Biochemist: The target is a peptidase domain protein from Pseudomonadota, possibly just one domain of it: MKHLILPFVCLLALPAAADSDQDRARDALARGEILPLSTILARIEADVAGRVIEVDYDEDDGRFIYEIEMLLFDGRLLELEIDAQTGVIIDSEYEDDD

The starting binder is a nanobody: EVQLVESGGGVVQPGGSLRLSCAASGFTISKYNVYWYRQAAGIERELIASILITGIITYVDSVKGRFTISRDNSENTMYLQMNSLRAEDTGLYYCASTPPGFRGYSGKGTYWGQGTLVTVSS

Folding the sequences together gives this model.
């Protein structure tokens, strides 16, 4: 009778499918392949006059990218793409310049 | 018709300095993201510095404090000032540029120079 529930318990131990990019980021961080997000944020706050309001993670063409949105102290929105392995900012865009 | 031409490479002793130039033609360098890469023998080309159209500049840790990227929009030229050079800085140095919205690491939409050799001999 209770045999039908055992697979159900395993499913309950898995939350809603995590974003696969976030799972890959955790694995890459554990292997030392990328810089921690906290390191990236500290560098960005030193270089860019604003506050981080959103962080996302992407994997593109075999590379890990932090996508970061900032509210600048002058009120503009700035989107950054950062190579997660090196911490180099590889692209930026002011949002109202679309 | 787009070209990037690097110059300024050479042989230098450890602790020395070099200034690399990257002259752009066929496009306006201030409207593009610009980068320096280097490649040691047998190793993948690595991104070492960027200057974005927004004016944001970043460096990898291994060169931060020693290298300075800059550009001169009136000469349509990008530079890399390399100070306190070490043997591990030896390699072929490339400048690269991309339009905004492209990532400079994959080569897609990227314009590349031919490279200039830097040798730091002990």
């Amino acid at each position: 009778m209770k045999h039908l529930i055992l697979p159900f318990v395993c499913l309950l131990a898995l939350p809603a499918a995590a974003d696969s990019d976030q799972d890959r980021a955790r694995d890459a961080l554990a292997r030392g392949e990328i810089l921690p997000l906290s390191t990236i944020l500290a560098r960005i706050e030193a270089d860019v006059a604003g506050r981080v309001i959103e962080v996302d993670y992407d994997e593109d063409d075999g590379r890990f990218i932090y996508e970061i949105e900032m509210l600048l102290f002058d009120g503009r929105l700035l989107e950054l793409e950062i190579d997660a392995q090196t911490g180099v900012i590889i692209d930026s865009e002011y949002e109202d310049d679309d | 018709e787009v070209q990037l031409v690097e110059s300024g490479g050479g042989v230098v002793q450890p602790g020395g300095s070099l200034r690399l130039s990257c002259a752009a033609s066929g496009f306006t360098i201030s409207k593009y993201n610009v980068y320096w890469y280097r490649q040691a023998a047998g190793i993948e080309r690595e991104l070492i510095a960027s200057i974005l159209i927004t004016g944001i500049i970043t460096y990898v840790d291994s060169v931060k404090g020693r290298f300075t990227i800059s550009r001169d929009n009136s000469e349509n030229t990008m530079y890399l000032q390399m100070n306190s050079l070490r043997a591990e800085d030896t390699g072929l140095y490339y400048c690269a540029s991309t339009p905004p919205g492209f990532r400079g690491y994959s080569g897609k939409g990227t314009y590349w120079g031919q490279g200039t050799l830097v040798t730091v001999s002990s």

Where do they meet?

Structural biologist: Mainly along target residues Val88 to Tyr94. The binder's Ser50 and Thr58 hydrogen-bond to the backbone of target Ile89, its Tyr35 does the same at Ile90, and its Leu52 lies across that stretch. From CDR3, Arg103 forms salt bridges with the target's Asp58, Asp60, Glu67 and Glu81. Numbering is sequential along each chain, with no antibody scheme. Every structure and binding effect here is computed, not measured.

Biochemist: Up, down or flat: how does T58L affect binding?

Structural biologist: Down, and sharply, in the prediction. Thr58 in CDR2 rests against target Val88 and Ile89 while bonding to the backbone. Leucine is larger and has no hydroxyl, and the mutant cannot be placed reliably on the target. Crowding or the missing bond could be responsible. The starting design remains our baseline.

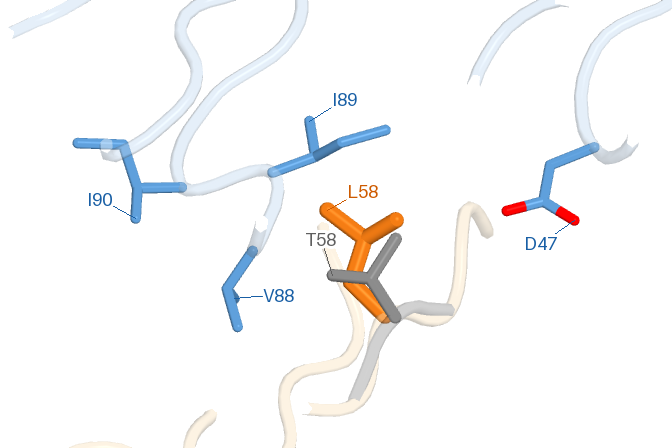
T58L laid onto the earlier pose, with the old side chain gray, the new one orange, and target Asp47, Val88, Ile89 and Ile90 blue. Here and below, any dashes link polar atoms that lie close in one sampled model; the description keeps to bonds found in a majority of the models.

Biochemist: Which way do you think Y105E pushes affinity?

Structural biologist: Neither direction, the prediction suggests. Tyr105 in CDR3 hydrogen-bonds to target Asp60 and lies against it and Arg63, whereas glutamate only grazes Arg63. Since losing those contacts costs so little, tyrosine may contribute little overall. The baseline stays.

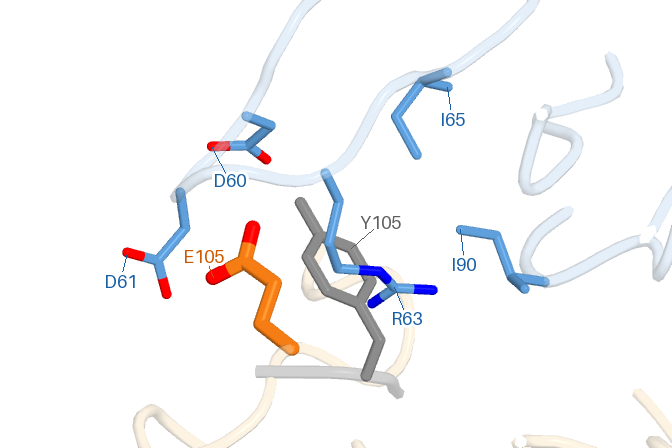
Y105E beside target Asp60, Arg63 and Ile65.

Biochemist: Suppose I drop the mutant with I56L and Y105F. Would I miss a better binder?

Structural biologist: Yes, it is predicted to bind better, and it becomes the baseline. At binder position 56, leucine skims the same mostly hydrophobic patch as isoleucine. Phe105 gives up the hydrogen bond to target Asp60, stays against Asp60 and Arg63, and now reaches Ile65 and Ile90. The binder's Arg103 also settles against target Asp60. A nonpolar ring plausibly suits those isoleucines, but this mutant alone cannot separate the mutations.

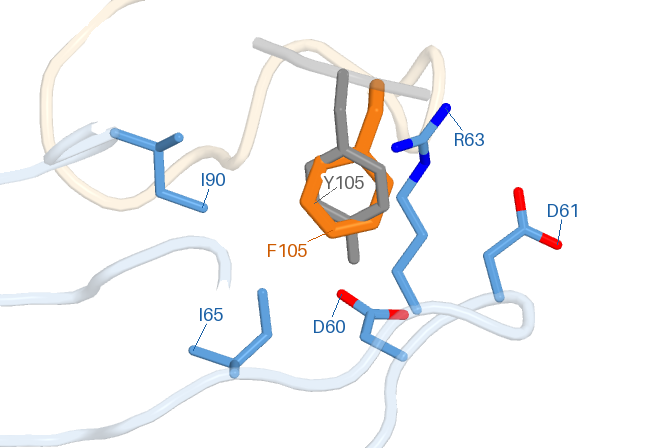
Y105F among target Asp60, Arg63, Ile65 and Ile90.

Biochemist: Is binding up, down or flat with Y35V and T58M together?

Structural biologist: Predicted binding is far down, with no dependable bound arrangement. In the baseline, Tyr35 in CDR1 touches target Ile90 and bonds to its backbone, while Thr58 bonds to the backbone of target Ile89. Neither valine nor methionine has a hydroxyl to offer, so either mutation, or both, could do the damage.

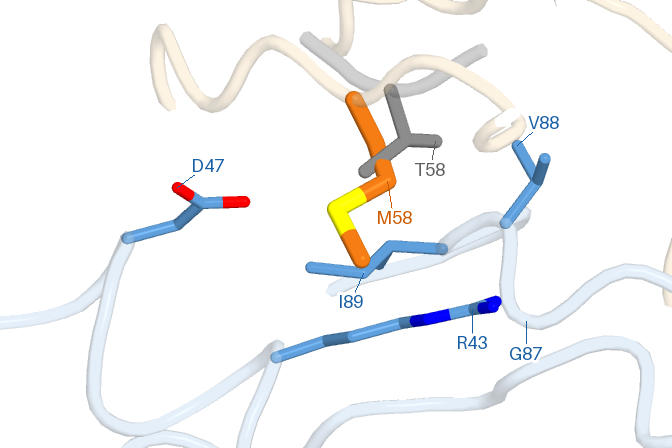
T58M near target Arg43, Asp47, Val88 and Ile89.

Biochemist: What's your view of T54G: higher affinity or lower?

Structural biologist: Lower, as modelled. Thr54 in CDR2 hydrogen-bonds to target Ser92 and sits against it and Tyr94; glycine keeps only a faint touch on Tyr94. The binder's Asn33 and Ile53 pick up bonds to target Ser92, but its Gly101 loses the bond to target Asp91, and its Arg103 leaves target Ile65 and Ile90. The threonine may therefore help seat the wider interface.

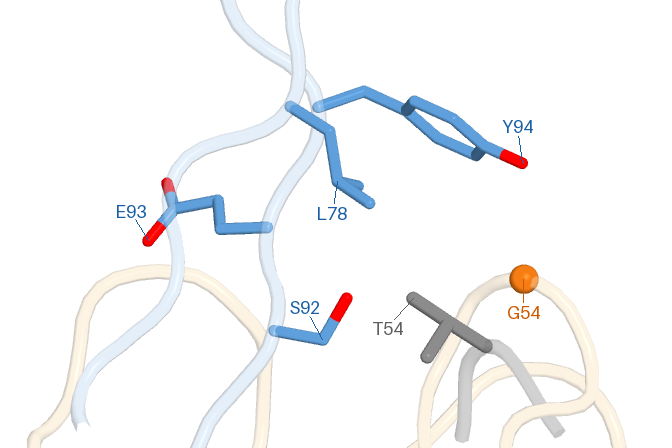
T54G beside target Leu78, Ser92, Glu93 and Tyr94.

Biochemist: Would leaving out R103N with F105I cost me a better binder?

Structural biologist: No, leave it out; predicted binding falls steeply, and no convincing complex emerges. Asparagine has neither the charge nor the reach that Arg103 brings to the target's acidic cluster. Isoleucine replaces the ring that lies against target Asp60, Arg63, Ile65 and Ile90. I suspect the lost charge, though this pair cannot establish that.

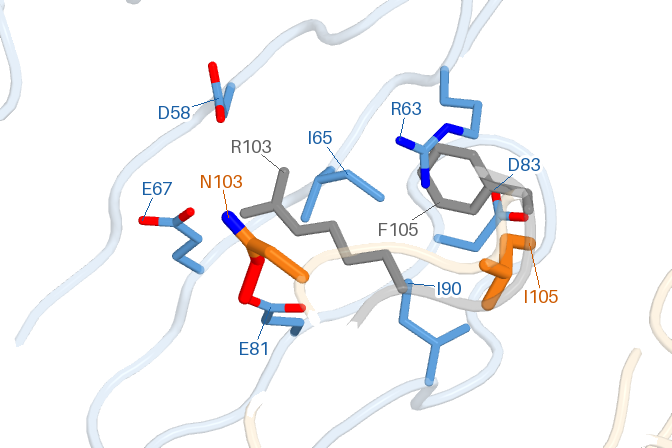
R103N and F105I with target Asp58, Arg63, Ile65, Glu67 and Glu81.

Biochemist: Give me up, down or flat for T58S.

Structural biologist: Up, by prediction, so Ser58 joins the baseline. Serine keeps the hydrogen bond to the backbone of target Ile89 and still rests on that residue, though the contact with target Val88 drops out here. Shedding a methyl group may let the hydroxyl fit more comfortably, but no new contact explains the gain.

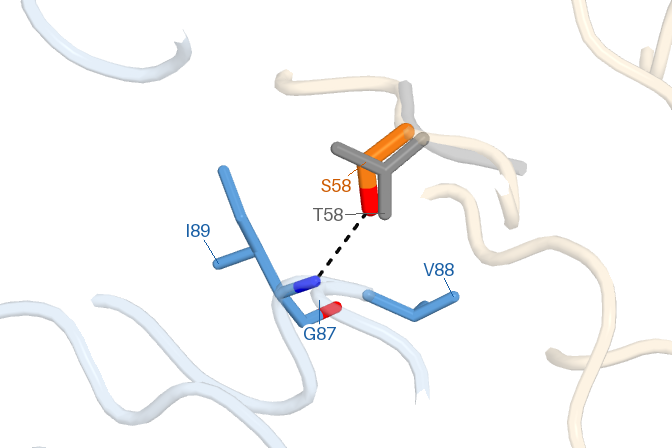
T58S next to target Gly87, Val88 and Ile89.

Biochemist: Where would you expect S58A plus S106L to move affinity?

Structural biologist: A long way down, computationally. Ala58 touches target Val88 and Ile89 but loses the backbone hydrogen bond. Binder position 106 merely trades a glancing contact with target Asp61 for one with Arg63. The binder's Arg103 also stops pressing against target Asp60, and moving its Lys64 away from the like-charged target Arg43 evidently doesn't compensate. The missing hydroxyl seems the likeliest cause, but S106L could share the blame.

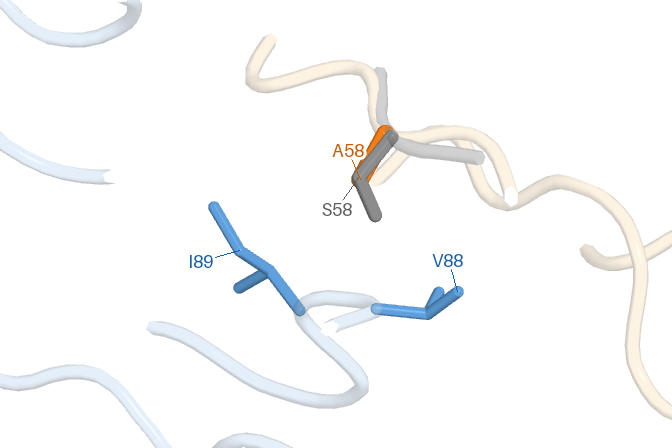
S58A against target Val88 and Ile89.

Biochemist: If I strike S58Y from the panel, do I lose a better binder?

Structural biologist: No, it is expected to bind far worse. Ser58 fits against the backbone of target Ile89, while the tyrosine mutant finds no trustworthy placement. Tyrosine has a hydroxyl too, but at the end of a large ring. Taken with the leucine result, that suggests there is room only for a small side chain.

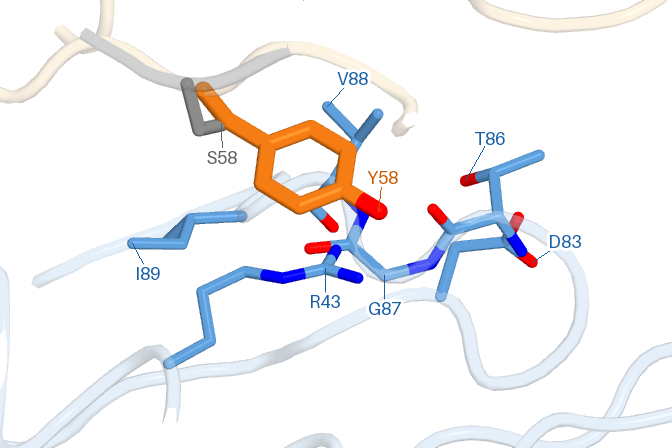
S58Y laid onto the earlier pose, near target Arg43, Thr86, Val88 and Ile89.

Biochemist: L56I restores the starting residue. Up, down or flat?

Structural biologist: Flat, in the prediction, so Leu56 stays. Either side chain only brushes the target around Leu78, Leu80 and Ser92. That indifference points to Y105F as the likely source of the gain when it came paired with I56L.

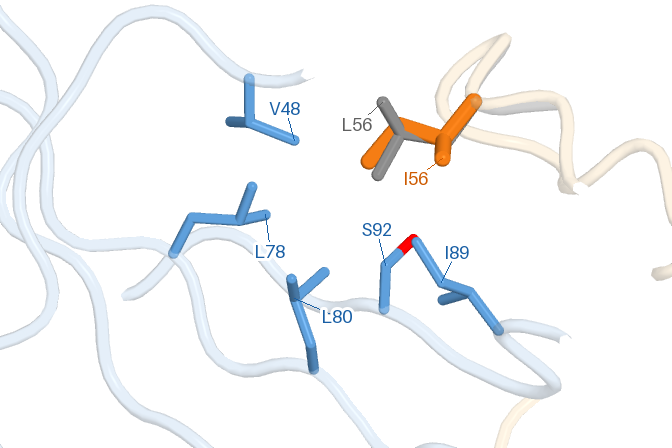
L56I facing target Val48, Leu78, Leu80, Ile89 and Ser92.

Biochemist: How do you read S58T with R103S: does affinity rise or fall?

Structural biologist: Predicted affinity falls heavily, and the binding geometry becomes uncertain. Threonine at binder position 58 simply returns us to the previous baseline, which has a well-defined interface, so the collapse points to R103S. A short, neutral serine cannot replace arginine's salt bridges to target Asp58, Asp60, Glu67 and Glu81, and is unlikely to reach Ile65 and Ile90.

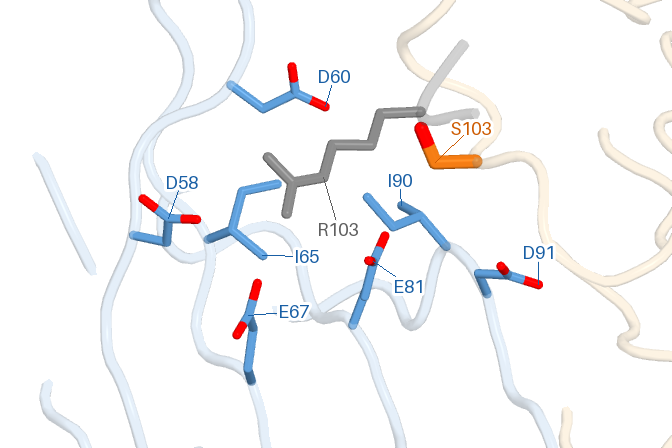
R103S amid target Asp58, Asp60, Ile65, Glu67 and Glu81.

Biochemist: Would I overlook a better binder by skipping T54V?

Structural biologist: No, modelled binding declines. Valine is nearly threonine's shape, with a methyl in place of the hydroxyl. It keeps the contact with target Tyr94 but loses both the bond and the packing at Ser92. The binder's Leu56 gains contact with target Val48, apparently too little to compensate. Since glycine also fares worse, the hydroxyl probably matters.

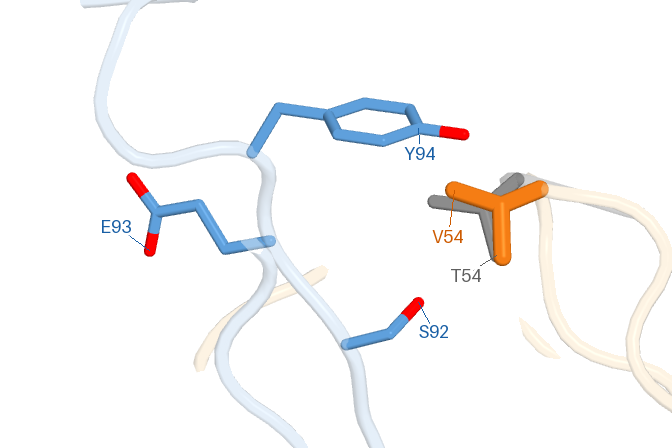
T54V alongside target Ser92, Glu93 and Tyr94.

Biochemist: Does S50F send binding up, down or leave it flat?

Structural biologist: Far down, as computed. Ser50 in CDR2 hydrogen-bonds to the backbone of target Ile89, and with phenylalanine there is no credible docked structure. The ring cannot make that bond and probably doesn't fit where the chains approach so closely.

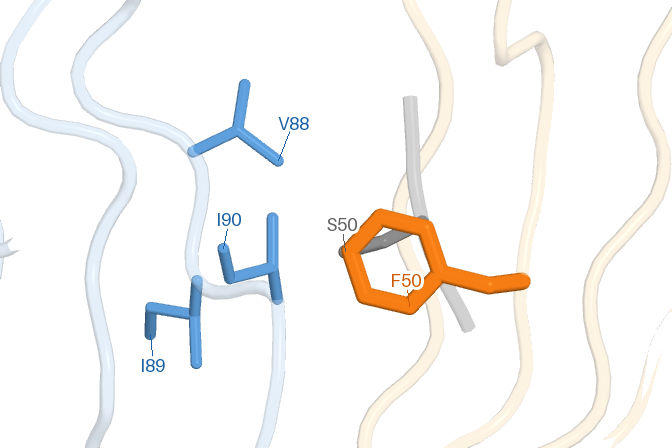
S50F by target Val88, Ile89 and Ile90.

Biochemist: And your opinion on which way S50D moves affinity?

Structural biologist: The prediction is steeply down, again without a reliable complex. Aspartate is much smaller than phenylalanine, but its charged carboxylate cannot donate a hydrogen bond as serine can. Burying it near target Val88, Ile89 and Ile90 would probably be costly too. Polarity alone doesn't seem sufficient.

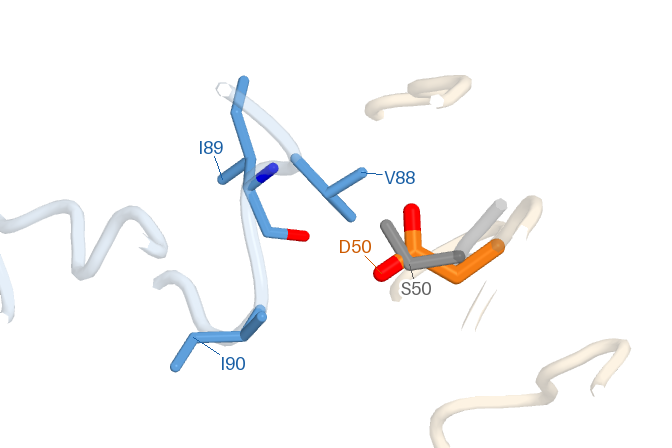
S50D with target Val88, Ile89 and Ile90.

Biochemist: Say I set G104P aside. Am I missing a better binder?

Structural biologist: Yes, keep it; predicted binding improves, and it becomes the baseline. Gly104 has no lasting contact with the target, whereas proline rests on target Ile90. Proline also restricts the backbone, which might steady CDR3 between Arg103 and Phe105. Either effect could contribute.

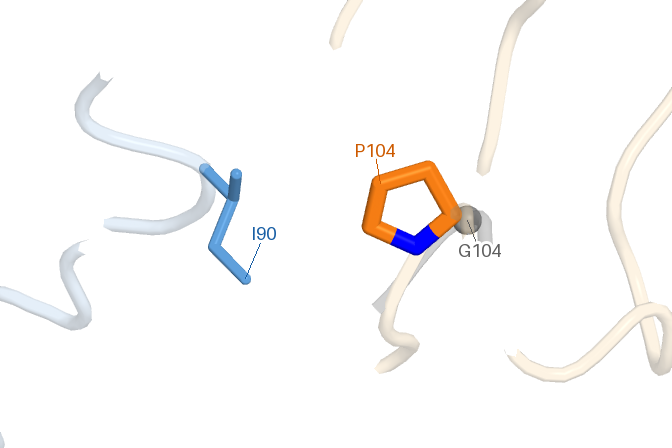
G104P beside target Ile90.

Biochemist: N33S together with S50G: up, down or flat?

Structural biologist: Down by a wide margin, in the prediction. The binder's Asn33 bonds to target Asp91, and its Ser50 to the backbone of target Ile89; neither replacement holds a stable contact. Binder Tyr35 also loses its packing against target Ile90, and Gly101 its bond to target Asp91, although Thr54 now touches target Glu93. The central hydrogen-bond network appears to loosen, but I can't apportion that between the mutations.

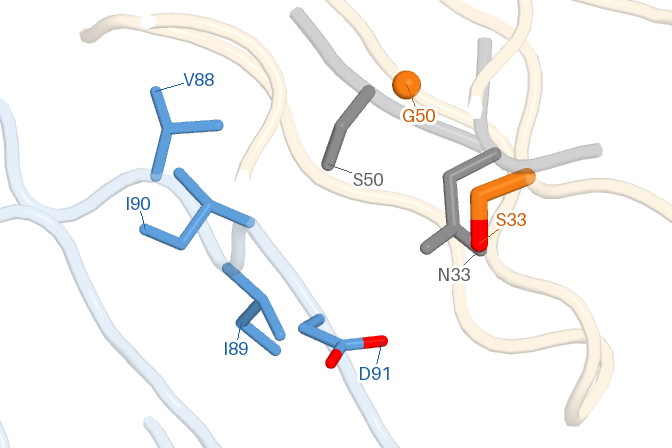
N33S and S50G along target Val88, Ile89, Ile90 and Asp91.

Biochemist: Would you say P104V raises affinity or lowers it?

Structural biologist: Neither, it seems from the prediction, so Pro104 stays. Valine doesn't maintain proline's contact with target Ile90, and the binder's Arg103 loses its own contact there. Touching Ile90 is therefore a poor explanation for proline's advantage over glycine. Both proline and valine limit backbone freedom, which fits better, though it remains an inference.

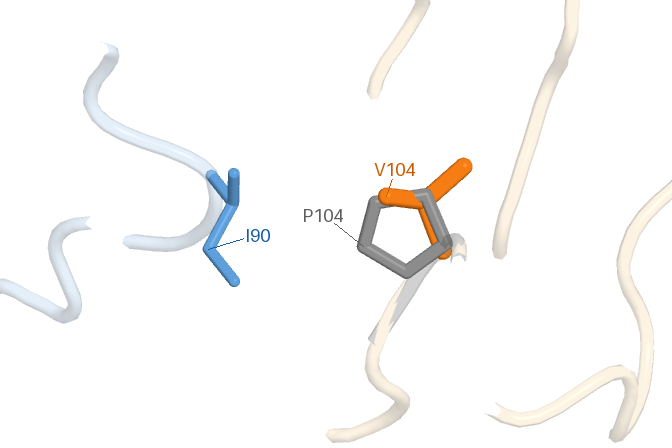
P104V near target Ile90.

Biochemist: Which design ranks highest overall?

Structural biologist: The one carrying I56L, T58S, G104P and Y105F. It has a confidently modelled interface and is predicted to bind far better than the start. Its sequence is: EVQLVESGGGVVQPGGSLRLSCAASGFTISKYNVYWYRQAAGIERELIASILITGLISYVDSVKGRFTISRDNSENTMYLQMNSLRAEDTGLYYCASTPPGFRPFSGKGTYWGQGTLVTVSS

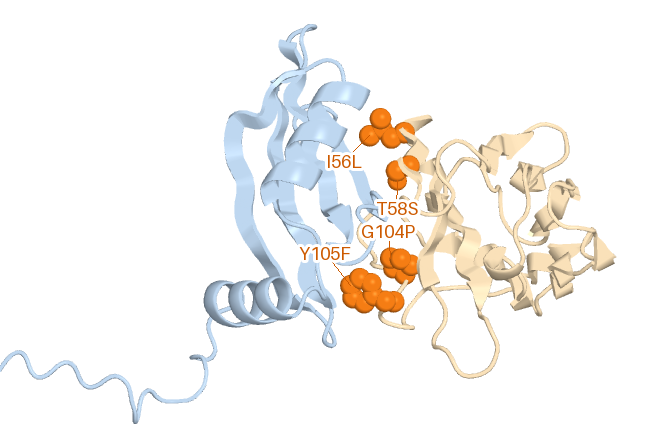
The whole final complex, with the target pale blue, the binder pale orange and the side chains that differ from the start as orange spheres.

Biochemist: So what does this target want from a binder?

Structural biologist: The predictions favor small hydroxyl side chains along the target's Ile89 to Ser92 stretch: serine at binder positions 50 and 58 for the backbone of target Ile89, and threonine at 54 for target Ser92. The binder's Asn33, Tyr35 and Leu52 complete that surface, though none is changed on its own. In CDR3, they favor arginine at 103 for the acidic cluster, a less flexible residue such as proline or valine at 104, and probably phenylalanine at 105. Position 56 takes leucine or isoleucine about equally. They argue against bulk at 50 or 58, a negative charge at 50, removing the hydroxyl at 54 and probably at 58, and replacing Arg103 with a short, neutral side chain.